# Tuning a minibinder against the molybdopterin synthase catalytic subunit

Target sequence: MVPPKVRLQREACDPAELAAALGGPEVGAVVTFTGTVKGVTEAGVVERIKFSADEPAALAQMETLRSEACERFAIHDAALVHRVGLLEAGELIVVCCAAAAHRADAFSACEWLIDTLKQRVPIWKQEHAPDGTRWVAPQHEVNCGANG

Starting binder, 63 residues: SDLEEFKRLFPSLVEALEKEHDVLDAEMKRDGDIVRFYLKVRDKKTGKIEIAPGHVYVELLEQ

The two are predicted to dock like this:
């Protein structure tokens, strides 16, 4: 009963559990990114964020990203979990992990995974602030340019 | 209509949104490698109507 390495779910997950699932005899590094709800920004307070997705479509795209990461980078494996529903400030939103023989590959893949997830996976968010709500468009472009 | 197309493409999202909102309308506009969506939604609790913007990559729609 191995938990899926790509998940779209309402419940929090344990990033350490995801990272541990990527181990193996050839793995020398696992890089983990965790994203959380920022409660205080330069623009003000955010109390909650509601994440919505077409879950079958988003999950399928996340599976594609995991496969692409393994093809594009010298990594052994990757894992992706994103939450949906109403999340309070400070709560975990997303975990991306990449496992590789060498740390540089794990870092590059993990960064690519979170950046590409935000660009390609159709997850909508509604920010809830004390003064009202606003829908935030998914990020289209990463301003740091394309990775080769 | 764009609303009917949006519901065809993302039926589970519409279902999820409609737990707390009425999805009243949608506009879709192709912009290069993405399709931008603008959903007109009404919050069921407050009655507030607003536009929820979003986009998807064209490759996702063609798969």
């Amino acid at each position: 009963m191995v938990p899926p390495k790509v998940r779209l779910q309402r419940e929090a997950c344990d990033p350490a559990e995801l990272a541990a699932a990527l181990g193996g005899p050839e793995v020398g590094a696992v890089v983990t990114f965790t994203g959380t709800v920022k409660g205080v920004t330069e623009a003000g307070v955010v109390e909650r964020i509601k994440f919505s997705a077409d879950e079958p479509a988003a999950l399928a795209q996340m599976e594609t990203l995991r496969s692409e990461a393994c093809e594009r980078f010298a990594i052994h494996d990757a894992a992706l979990v994103h939450r949906v529903g109403l999340l309070e400030a400070g709560e975990l939103i997303v975990v991306c992990c990449a496992a590789a023989a060498h740390r540089a590959d794990a870092f590059s893949a993990c960064e690519w995974l979170i950046d590409t997830l935000k660009q390609r996976v159709p997850i909508w968010k509604q920010e809830h602030a004390p003064d009202g709500t606003r829908w935030v468009a998914p990020q289209h472009e990463v301003n740091c340019g394309a990775n080769g | 209509s764009d609303l009917e197309e949006f519901k065809r493409l993302f039926p589970s999202l519409v279902e999820a949104l409609e737990k707390e909102h009425d999805v009243l309308d949608a506009e879709m506009k192709r912009d290069g490698d993405i399709v931008r969506f603008y959903l007109k939604v009404r919050d069921k609790k407050t009655g507030k109507i607003e536009i929820a913007p979003g986009h998807v990559y064209v490759e996702l729609l063609e798969q």

The site on the molybdopterin synthase catalytic subunit combined a stretch from K50 to Q61 with another from K118 to P138, spanning helix, loop and strand. It offered charged groups, including D54 and R120, alongside the nonpolar rings of P122, W124 and W135.

All structures here came from models, and every binding effect was predicted from those interfaces rather than measured. Each variant was built on the current lead, initially the starting binder, and compared with it. Substitutions always refer to the binder.

## 1. E50->I and L60->Y

E50 sat in the binder's third strand and L60 in its third helix. The starting binder had no reliable placement on the target, so neither had known partners. The short version for this pair: worse predicted binding. The added hydrophobic surface brought no dependable pose, and both substitutions were dropped.

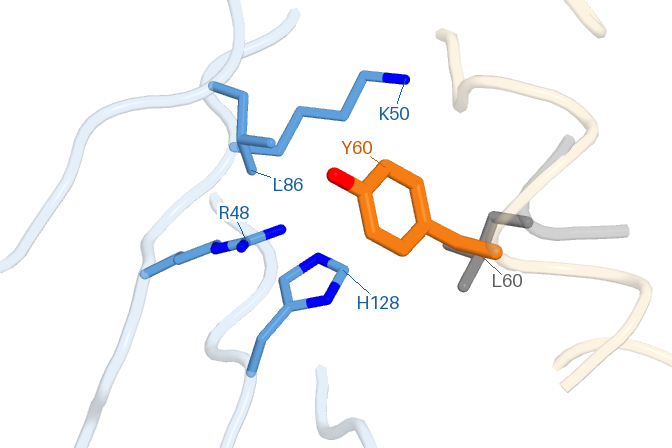
L60->Y near target R48, K50, L86 and H128, with the old binder laid onto the new pose (old side chain gray, new one orange, target residues blue). Only one of the repeated predictions is pictured each time, with dashes for its possible hydrogen bonds; the text goes by what most predictions agree on, which may be fewer bonds.

## 2. L13->Y and D33->V

L13 lay in the second helix and D33 in a loop, both without assignable contacts. The double change hurt predicted binding. Placement stayed uncertain, and the effects of adding a ring and removing a charge could not be separated.

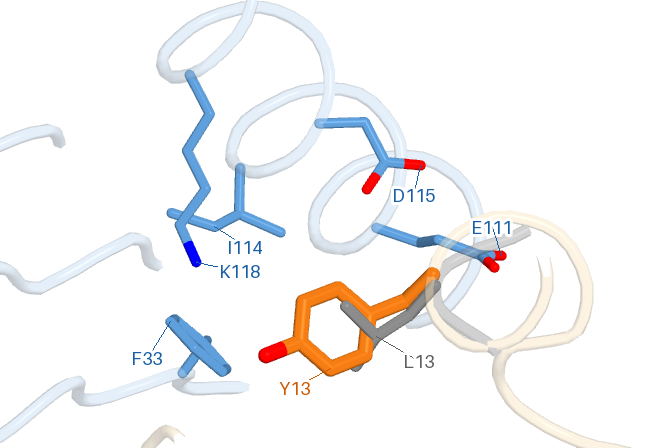
L13->Y near target F33, E111, I114, D115 and K118, with the old binder overlaid on the new pose.

## 3. E20->I and E50->D

This variant made E20, in the second helix, hydrophobic and shortened E50. Neither glutamate had an established partner. The way I saw it, the pair was a predicted loss for binding. No trustworthy interface emerged to explain why.

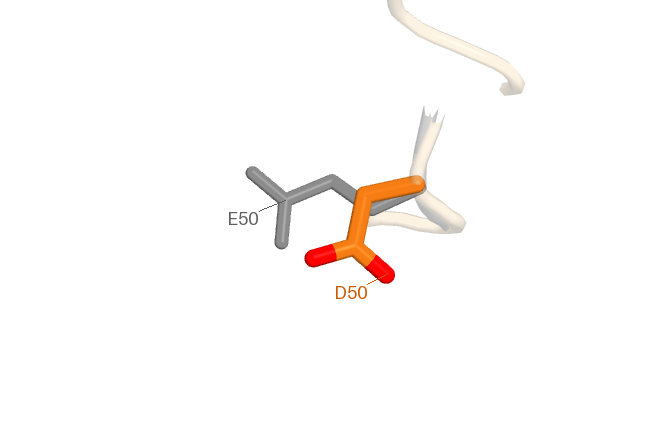
E50->D, with the old binder overlaid on the new pose and no target residue close enough to draw.

## 4. H55->S

H55, in the third strand, had no defined contacts, and serine replaced its ring with a small hydroxyl-bearing side chain. In terms of predicted binding, this made the binder inferior to the current lead. The pose remained unresolved, and H55 stayed.

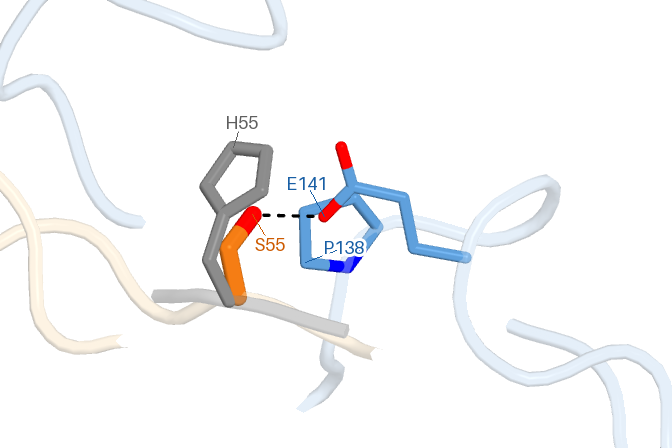
H55->S near target P138 and E141, with the old binder overlaid on the new pose.

## 5. A16->P

A16 sat within the second helix, with no known target partner. The short version for A16->P: binding was predicted to weaken. The variant still lacked a credible pose. Proline cannot donate a backbone hydrogen bond, so it may have disturbed the helix.

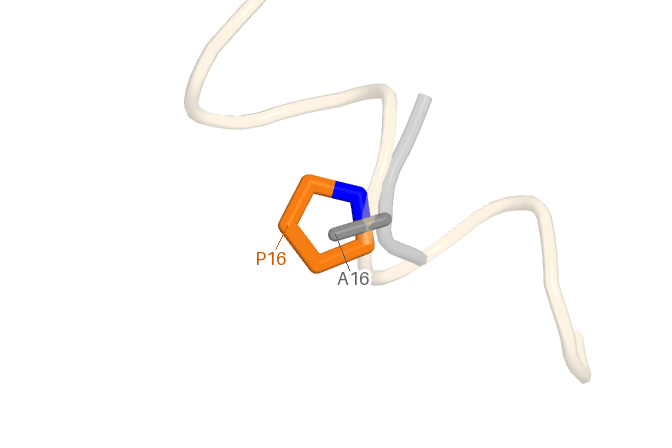
A16->P, with the old binder overlaid on the new pose and no target residue within drawing range.

## 6. E20->Q

Glutamine kept the shape of E20, whose contacts were still unknown, but removed its charge. The E20->Q change hurt modelled binding. Docking remained uncertain, although both variants lacking this acid had fared worse, suggesting that the charge was useful.

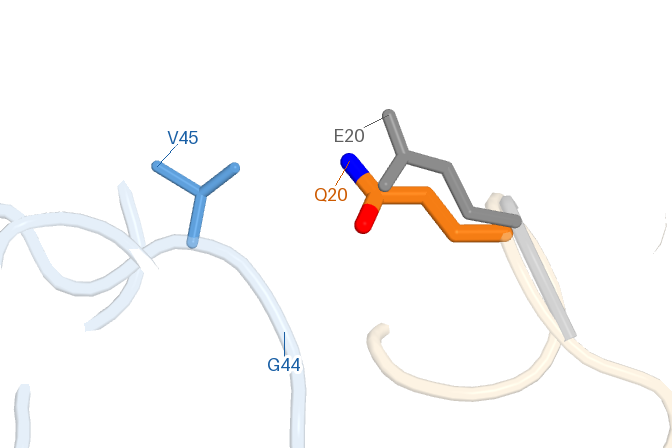
E20->Q near target G44 and V45, with the old binder overlaid on the new pose.

## 7. A52->S

This substitution added a hydroxyl to A52, a third-strand residue without established contacts. As I read it, A52->S was a non-event for predicted binding. The pose was no clearer, and alanine was kept.

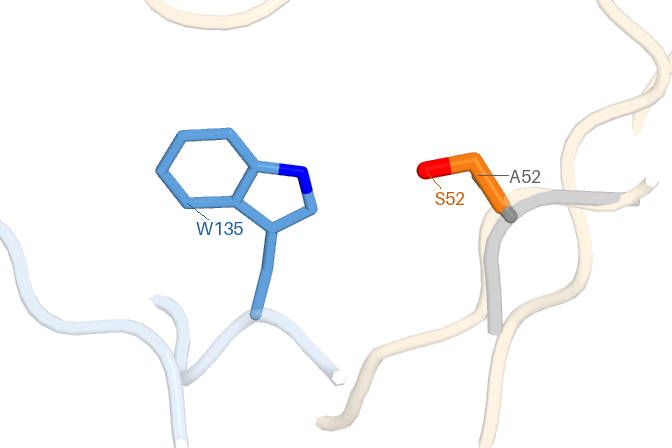
A52->S near target W135, with the old binder overlaid on the new pose.

## 8. P11->V

P11 opened the second helix and had no identifiable partner. For binding the target, P11->V presumably left the binder inferior to the current lead in the prediction. No firm placement appeared. Proline often suits the start of a helix, whereas branched valine may have fitted less well.

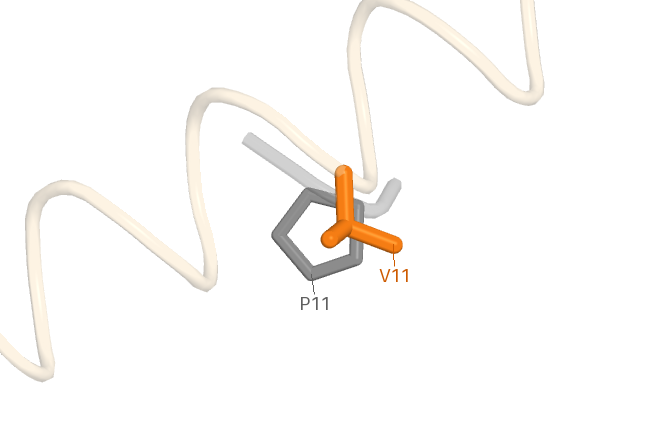
P11->V, with the old binder overlaid on the new pose and no target residue near enough to show.

## 9. E50->A

E50, still without a known partner, was trimmed to alanine. The short version: worse expected binding. There was again no reliable interface to interpret, but isoleucine, aspartate and alanine here had all appeared in poorer variants.

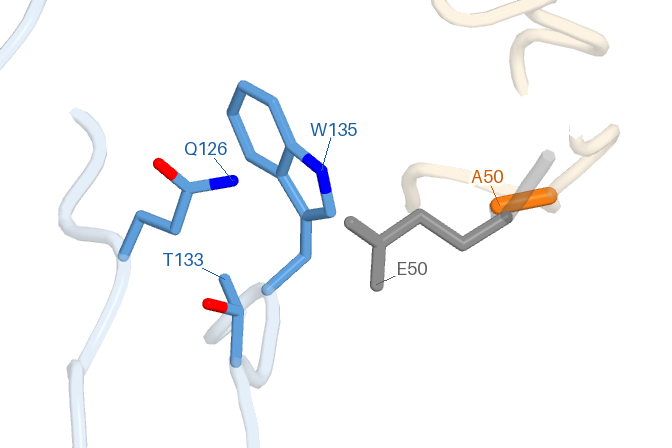
E50->A with target Q126, T133 and W135.

## 10. K48->Q and P53->L

K48 and P53 both belonged to the third strand, and neither had assigned contacts. The combined change hurt computed binding. With the pose unsettled, the loss could not be pinned on either the missing charge or the missing proline.

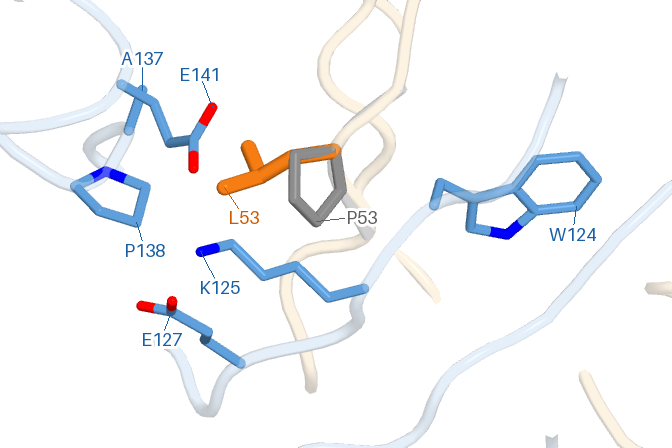
P53->L near target W124, K125, E127, A137, P138 and E141, with the old binder overlaid on the new pose.

## 11. F10->L and Y57->A

Two aromatics without defined partners were made smaller: F10, in the loop before the second helix, and Y57, in the third strand. The way I saw it, this was a large gain for predicted binding, and the variant became the current lead.

The binder now had a credible pose. L10 rested against target D54 and P122, while binder A57 touched target R120 and formed a backbone-to-backbone hydrogen bond with it. Removing bulk may have let the strand approach closely enough for that bond, though neither substitution was tested alone.

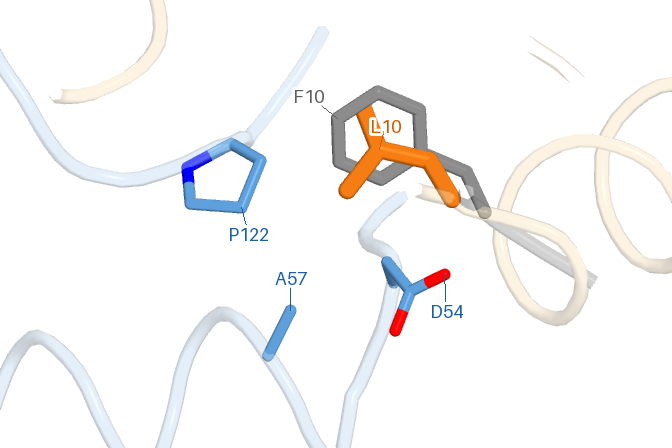
F10->L with target D54, A57 and P122.

## 12. L39->Y

L39, in the second strand, lay against target W124. In terms of predicted binding, L39->Y made the binder far inferior to the current lead. The defined pose was lost. Tyrosine's larger, polar-tipped ring probably did not fit where leucine had met the tryptophan.

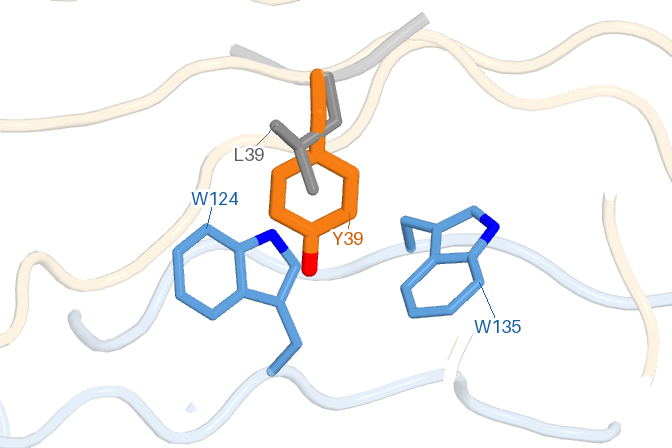
L39->Y near target W124 and W135, with the variant overlaid on the earlier design's pose.

## 13. P11->R and P53->L

P11 only grazed target D54. P53 made a backbone hydrogen bond to target W124 and nestled against W135, V136 and A137. The short version for this pair: much worse modelled binding.

The variant could not be placed reliably, despite putting a positive charge near D54. Both prolines may have held useful backbone shapes, but their contributions were not separated.

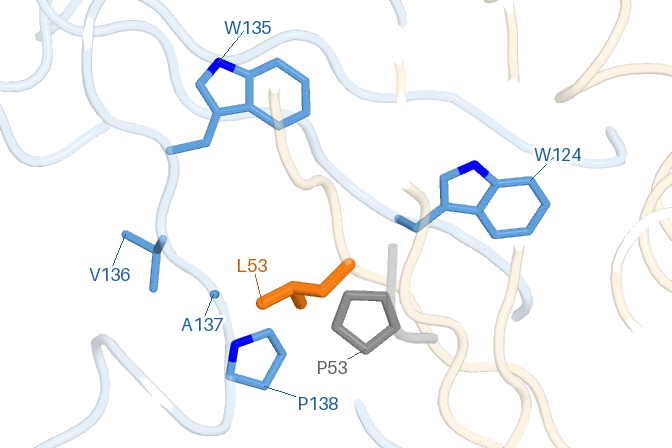
P53->L with target W124, W135, V136, A137 and P138.

## 14. A57->F and V58->L

Binder A57 touched target R120 and hydrogen-bonded to its backbone, while V58, in the third helix, had no consistent target contact. The change hurt predicted binding badly.

F57 still touched R120, but the backbone bond disappeared, and L58 found no lasting partner. Binder H55 gained a hydrogen bond to the target's Q119 backbone, while binder I34, P53 and V56 lost contact with Q119, V136 and P122, respectively. A ring at 57 may have pushed the strand out of position, consistent with the earlier tyrosine, though V58->L could have contributed.

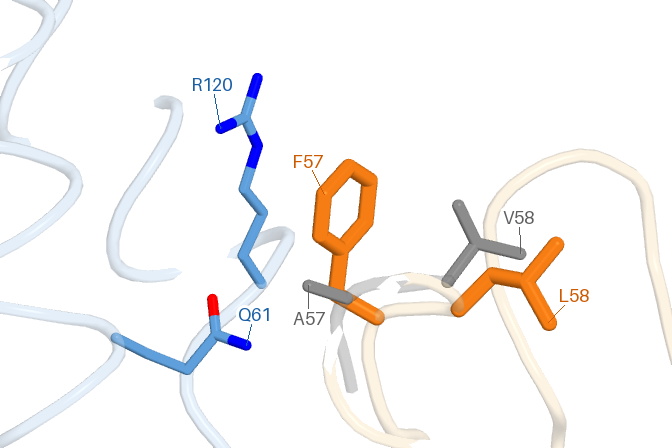
A57->F and V58->L with target Q61 and R120.

## 15. H55->S

In the current lead, H55 leaned on target P138 and hydrogen-bonded to E141. To my eye, H55->S was a predicted gain for binding, and it was carried forward.

S55 instead hydrogen-bonded to the backbone of target Q119, and binder V56 gained a backbone-to-backbone bond with the same residue. Binder P53 lost contact with V136. The smaller side chain seemingly let the strand settle against Q119. The same substitution had hurt in variant 4, so its benefit probably depended on the pose that came with L10 and A57.

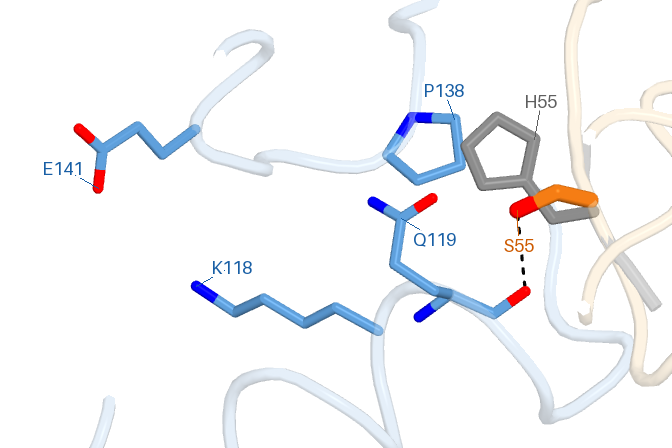
H55->S with target K118, Q119, P138 and E141.

## 16. D33->G

The binder's loop residue D33 only brushed target R120. For modelled binding, D33->G left the binder far behind the current lead. The pose became unreliable, which so slight a contact hardly explained. Glycine may have loosened the loop, or the negative charge near R120 may have mattered.

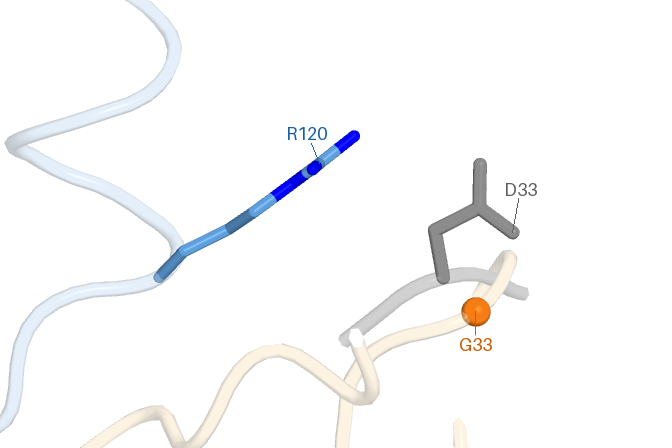
D33->G near target R120, with the variant overlaid on the earlier design's pose.

## 17. L10->D

L10 sat against target D54 and P122. The short version for L10->D: far weaker predicted binding. No dependable pose survived. Aspartate probably gave up the nonpolar contact with P122 while setting one negative charge beside another.

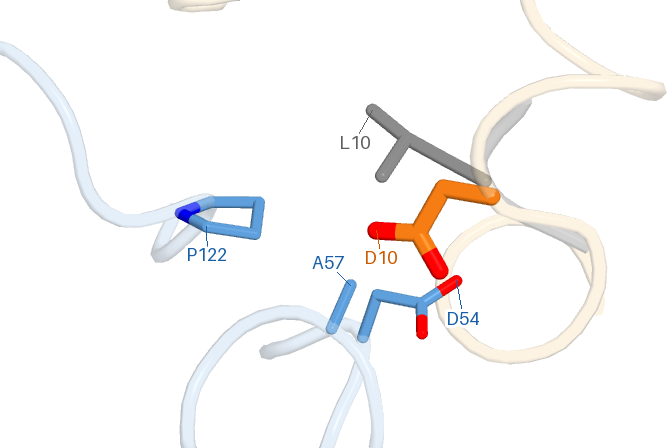
L10->D near target D54, A57 and P122, with the variant overlaid on the earlier design's pose.

## 18. G54->V and V56->W

In the third strand, G54 lightly touched target W124 and P138. V56 lay against P122 and W124 and shared a backbone hydrogen bond with Q119. The double change sharply hurt predicted binding. Placement became uncertain, plausibly because the added bulk crowded a close-fitting strand, though either substitution could have been responsible.

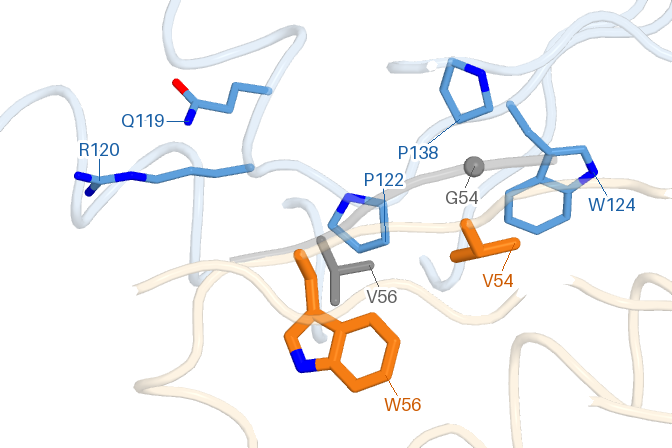
V56->W and G54->V with target Q119, R120, P122, W124 and P138.

## What this target wants

The best design was variant 15, carrying F10->L, Y57->A and H55->S. It had a well-defined modelled interface and was predicted to bind far better than the start.

Final binder: SDLEEFKRLLPSLVEALEKEHDVLDAEMKRDGDIVRFYLKVRDKKTGKIEIAPGSVAVELLEQ

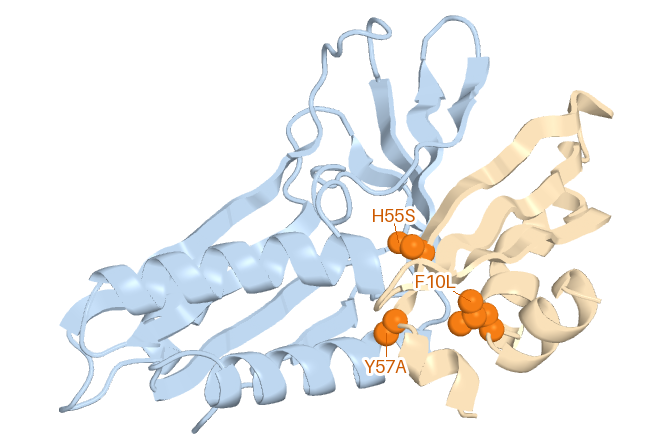
The whole final complex, with the target pale blue, the binder pale orange and side chains that differ from the start as orange spheres.

The predictions favored a binder strand lying close enough for backbone hydrogen bonds: A52 and P53 to target W124, V56 to Q119, and A57 to R120. Compact residues suited this stretch, with serine at 55 adding a bond to the Q119 backbone once the pose was established.

They also favored nonpolar cover for the target's tryptophans. Binder F6, L13, F37, L39 and V56 met W124, while L17, H21, V41, E50, A52 and P53 met W135. Leucine suited position 10, beside target P122 and D54. Polar contacts completed the interface, with backbone hydrogen bonds linking binder S12 and L13 to target D54, and a salt bridge joining binder E20 to target K50. Many of these positions were never varied alone, so their support came mainly from the modelled structure.

The predictions argued against an acid at binder position 10, tyrosine at 39 and glycine at 33. Less directly, they discouraged extra bulk at 54, 56 and 57, and replacing P11, E20, E50 or P53.